# Designing a minibinder for an Acidobacteriota ferredoxin family protein

The target is a ferredoxin family protein from Acidobacteriota, or possibly one domain of it.

Target sequence: MANPKIPREKVPWFPTVNYDACIHDRECINFCKNNVFDWNEALDVPEVVNPYNCVLGCDACKQICPSEAISFPSREELRAVVRRLSMEHREAGAEDTARP

The starting design is an 81-residue minibinder: SNNLSKKEAEKIVEKIVSSPPSMVEAVLLNFLLDGMLDIDTIERIMEKIKKEFGEEVLKNPKAWAAYRKEISALLYSILLN

The site includes the target's N-terminal segment (N3 to R8), a loop (V55 to C58) with A60 nearby, and a helical stretch (R75 to R83). The binder faces it with helices 2 and 3. All structures and binding outcomes here are computed predictions, not experimental measurements. Substitutions are always in the binder, each candidate being built on the best design so far.

## 1. L32G+G35K+E43Q

Is L32G+G35K+E43Q a better binder than the starting design? No, it is predicted to bind far worse. Originally, binder L32 rests on target V82, G35 skims target N3, P4 and K5, and E43 forms a salt bridge with target R83. The candidate has no reliably modelled complex. Removing a hydrophobic side chain and a complementary charge could both hurt, but the substitutions cannot be judged separately.

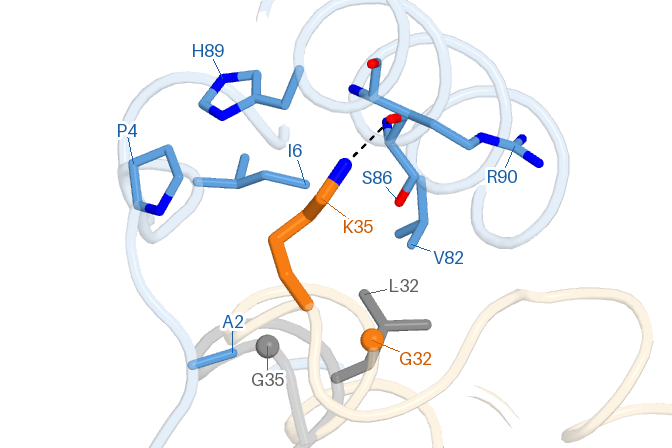
G35K and L32G near target P4, I6 and V82, with old side chains gray, new ones orange and target residues blue. In every panel, a dashed line is a polar contact in that particular model; only those that persist from model to model count as bonds in the text.

## 2. D34K

Might D34K bind more poorly? No, predicted binding is similar. Aspartate and lysine on helix 2 both only brush target K5, probably too loosely for the charge reversal to matter.

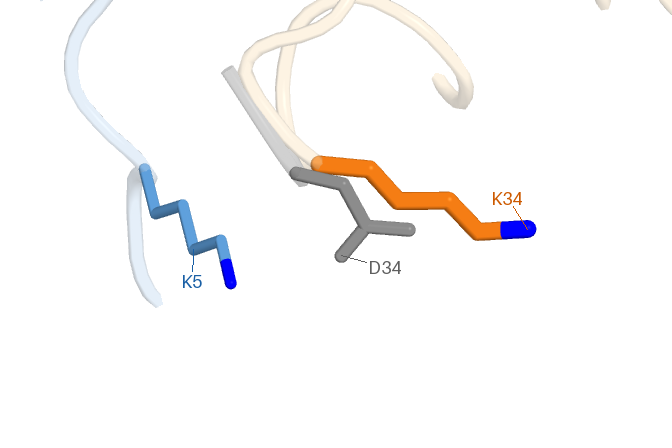
D34K beside target K5.

## 3. S22F

Is the binder improved by S22F? It appears so in the prediction. The serine on helix 2 has no lasting target contact, whereas phenylalanine grazes target A60, and binder I39 now leans on target V82. Extra hydrophobic contact may help, though these small changes hardly explain the gain. S22F is carried forward.

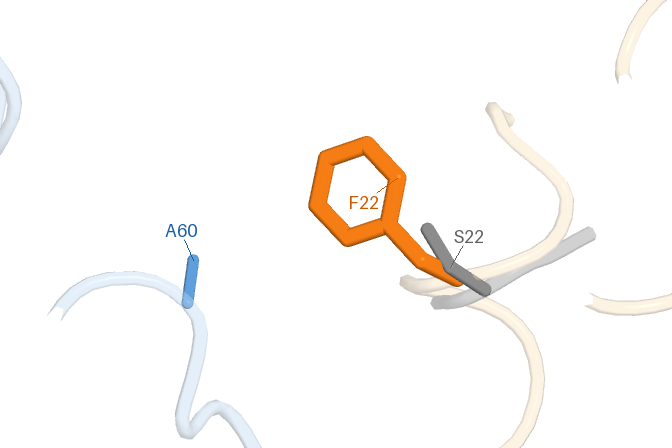
S22F beside target A60.

## 4. L29Y

Would L29Y outcompete the best design so far? Plausibly not; they are modelled as evenly matched. The leucine on helix 2 sits against target L56, while tyrosine also reaches L78 and V82. This hydrophobic patch seems to have room for a ring, without rewarding it here.

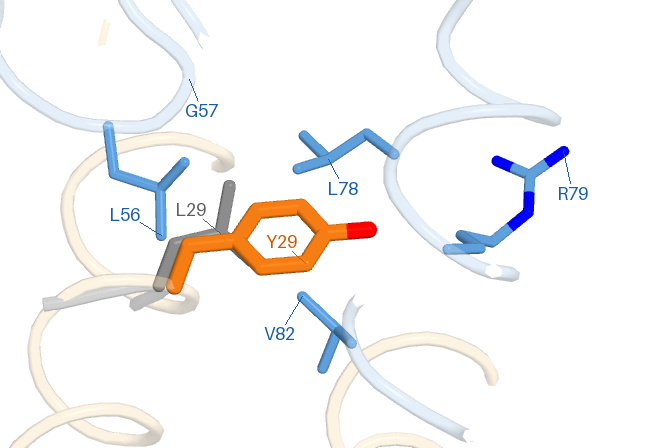
L29Y among target L56, L78 and V82.

## 5. A26Q+L29V+L37F

Would A26Q+L29V+L37F raise or lower binding? Lower it sharply, the prediction says. Beforehand, binder A26 nestles against target G57, L29 meets target L56, and loop residue L37 brushes target N3. Afterwards, no dependable pose emerges. Glutamine may crowd the target loop and valine may fall short of it, but neither is tested alone.

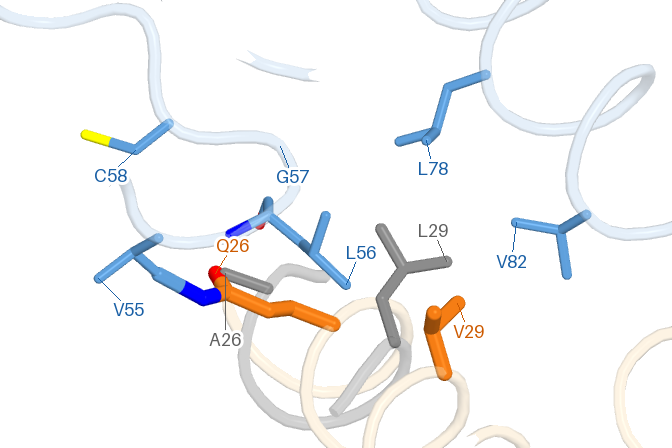
A26Q and L29V near target L56, G57 and C58.

## 6. D38S

D38S binds better than the best design so far: agree or disagree? Disagree; it is predicted to be about equal. This binder loop position only skims target N3 with either side chain, so its charge seems dispensable.

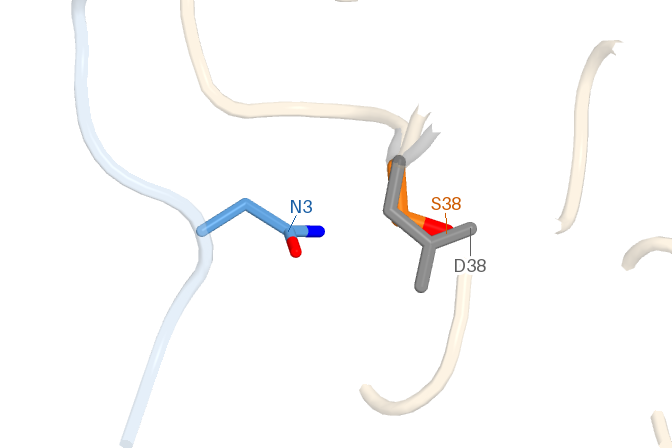
D38S beside target N3.

## 7. F22W

Might F22W weaken binding? No, modelled binding stays similar. Tryptophan loses phenylalanine's light touch on target A60 at no evident cost, suggesting that this contact is not the whole reason an aromatic residue helps here.

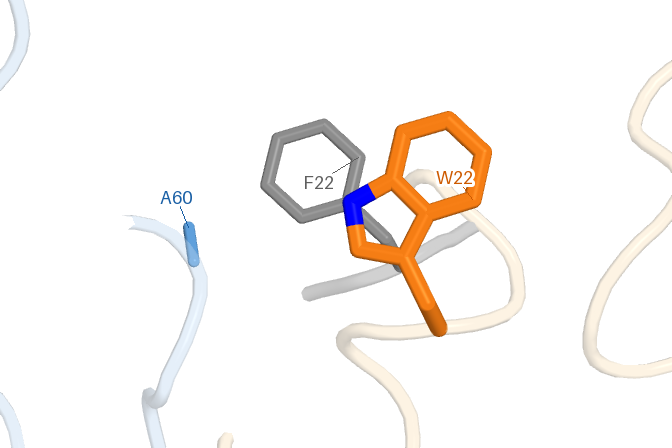
F22W near target A60.

## 8. A26G+D34S+D38N

Does A26G+D34S+D38N improve the binder? It appears not; predicted binding worsens. Binder positions 34 and 38 still just graze target K5 and N3, but glycine trades alanine's snug fit on target G57 for a faint touch on L56 and G57. Binder L29 shifts from target L56 to L78 and V82, and L33 gains target V11. The binder also loses E25's salt bridge to target R75 and N30's hydrogen bond to the target L56 backbone. Glycine, which removes a methyl group and can loosen a helix, is the likeliest cause, though unproven.

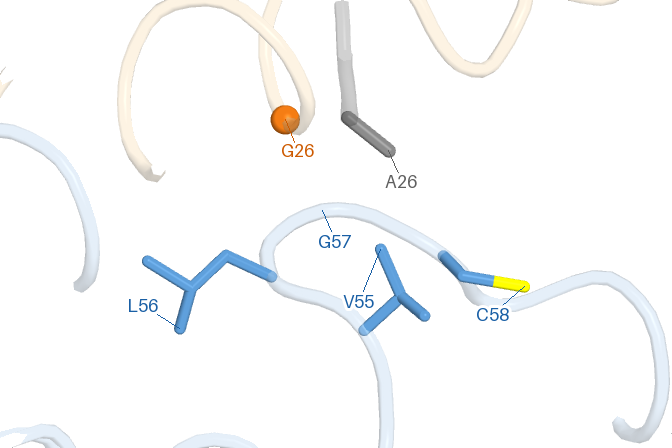
A26G facing target L56 and G57.

## 9. F22H+E25Q+A26I

Would F22H+E25Q+A26I outcompete the best design so far? No, it is expected to lose by a wide margin. Histidine gives up the touch on target A60, and glutamine gives up the salt bridge to target R75, which now lies near the binder's likewise positive K50. Isoleucine covers target C58 as well as G57, yet binder M23 loses target C58, N30 its hydrogen bond, and L33 target R8. The bulkier residue may push helix 2 out of place, although any of the three could contribute.

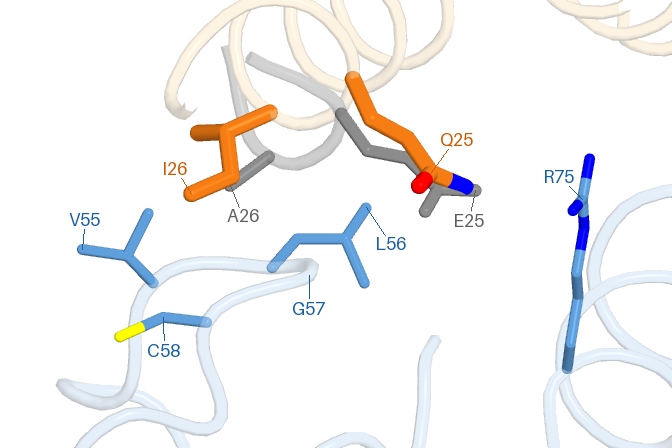
A26I and E25Q near target G57, C58 and R75.

## 10. E25W

Should E25W raise or lower binding? Neither, by prediction. The salt bridge to target R75 goes and binder K50 again approaches that arginine, but tryptophan lies against R75 and target G57. A broad ring on an arginine plausibly compensates for the missing charge pair.

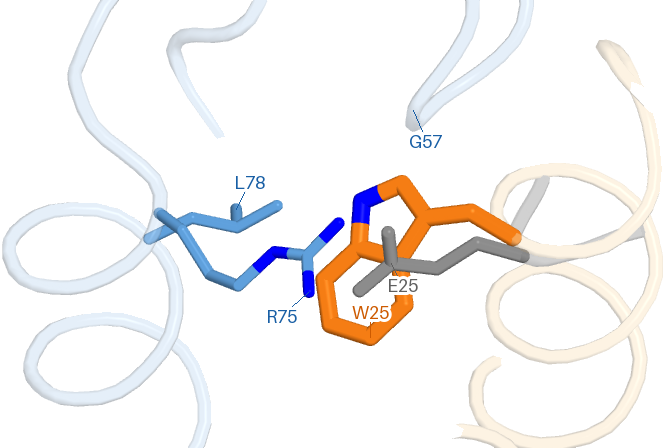
E25W beside target G57 and R75.

## 11. I39V

I39V makes a better binder: agree or disagree? Disagree; computed binding is about equal. On helix 3, isoleucine contacts target V82, whereas valine settles against target R79 and R83, and binder L29 picks up target L78. Arginine's hydrocarbon stem may offer an adequate alternative surface.

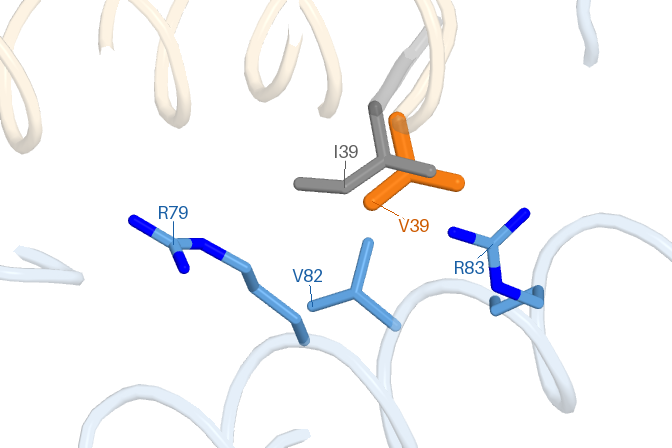
I39V among target R79, V82 and R83.

## 12. N30M

Might N30M bind more poorly? Yes, poorer binding is expected. The asparagine on helix 2 hydrogen-bonds to the backbone of target L56, which methionine merely grazes. A short polar side chain probably suits this stretch of backbone better than a long nonpolar one.

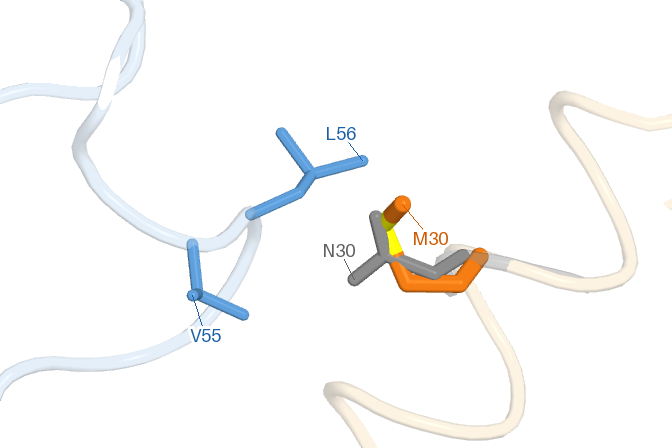
N30M beside target V55 and L56.

## 13. I39E

Is the binder improved by I39E? It appears not; predicted binding falls steeply. Glutamate leaves target V82, lies against R83 and forms a salt bridge with R90. Binder L29 gains target L78 and G35 hydrogen-bonds to target N3, while E43 stops resting on target R79. Since valine is tolerated, the position probably needs a hydrophobic side chain, and a partly buried charge may cost more than the salt bridge returns.

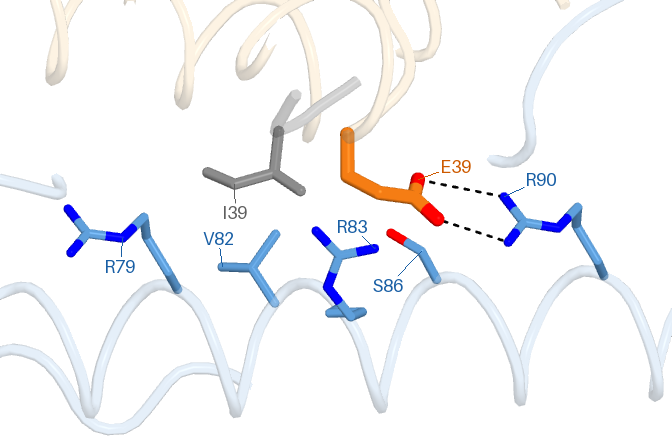
I39E near target V82, R83 and R90.

## 14. G35Q

Would G35Q outcompete the best design so far? Plausibly not; the predictions look even. Where glycine only skims the target, glutamine hydrogen-bonds with N3 and lies against P4 and K5. Binder L29 gains target L78, but L33 loses its packing and backbone hydrogen bond with target I6, bonding to K5 instead. The gains and losses may cancel.

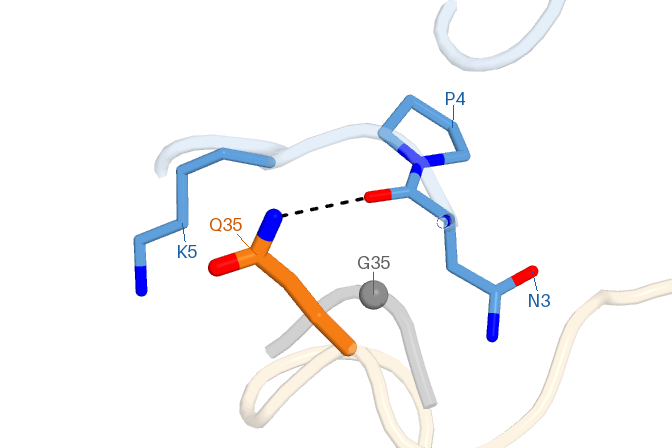
G35Q beside target N3, P4 and K5.

## 15. K6E

Would K6E raise or lower binding? Most likely neither, the prediction says. This position on binder helix 1 makes no persistent target contact with either charge.

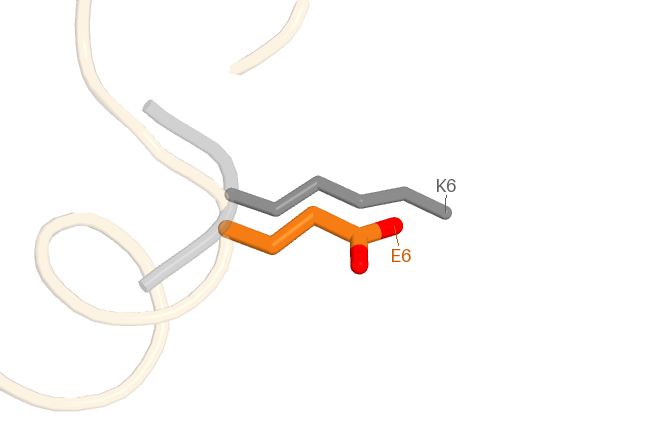
K6E, with no target residue close enough to be drawn.

## 16. V24A+L29Y+D34K

V24A+L29Y+D34K binds better than the best design so far: agree or disagree? Agree, it is predicted to bind better. Position 24 on helix 2 stays clear of the target, tyrosine extends leucine's contact with target L56 to L78 and V82, and position 34 still only brushes target K5. Binder F22 settles onto target A60, while N30 loses its hydrogen bond, which is evidently not indispensable. L29Y and D34K each change little alone and V24A is never tested singly, so the credit belongs to the combination. All three are carried forward.

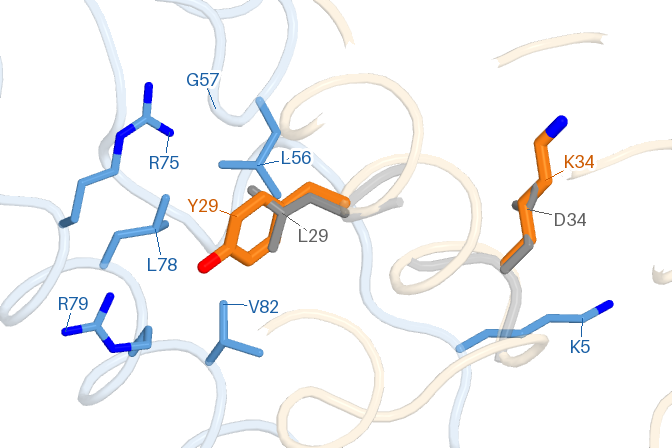
L29Y and D34K near target K5, L56, L78 and V82.

## 17. E25T

Might E25T bind more poorly? Yes, weaker binding is predicted. Glutamate both lies along target R75 and pairs with its charge, while threonine scarcely reaches it. Given the earlier tolerance of tryptophan, the position seems to need substantial contact with R75, through either charge or packing.

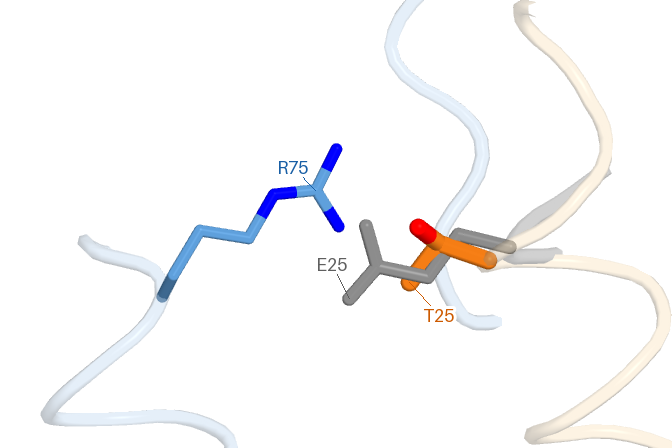
E25T beside target R75.

## The resulting design

The best design overall is candidate 16, carrying S22F+V24A+L29Y+D34K. Its interface is modelled with confidence, and it is predicted to bind better than the starting design.

Final sequence: SNNLSKKEAEKIVEKIVSSPPFMAEAVLYNFLLKGMLDIDTIERIMEKIKKEFGEEVLKNPKAWAAYRKEISALLYSILLN

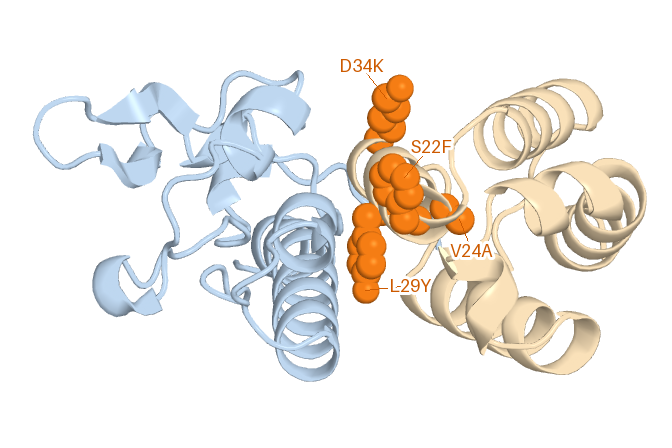
The final complex, with the target pale blue, the binder pale orange and side chains that differ from the start as orange spheres.

## What this target wants from a binder

The predictions favor a hydrophobic face on binder helix 2. Leucine or tyrosine at 29 meets the target's L56, L78 and V82 patch, L32 rests on target V82, and M23 on target C58. Binder L33 covers target I6, R8 and L56 and pairs its backbone with I6. An aromatic residue is preferred to serine at 22, near target A60. Alanine looks safest at 26, against target G57, although the alternatives are tested only in combinations.

The target's arginines call for both packing and complementary charge. Glutamate or tryptophan suits binder position 25, beside R75. On helix 3, isoleucine or valine suits position 39, while D40 pairs with target R83 and E43 with R79 and R83, though neither acid is tested alone. Binder positions 6, 34, 35 and 38 tolerate the single substitutions tried.

Above all, the predictions argue against an acid at 39, even with arginines nearby. They also discourage methionine in place of asparagine at 30, and a short side chain at 25 that cannot engage target R75.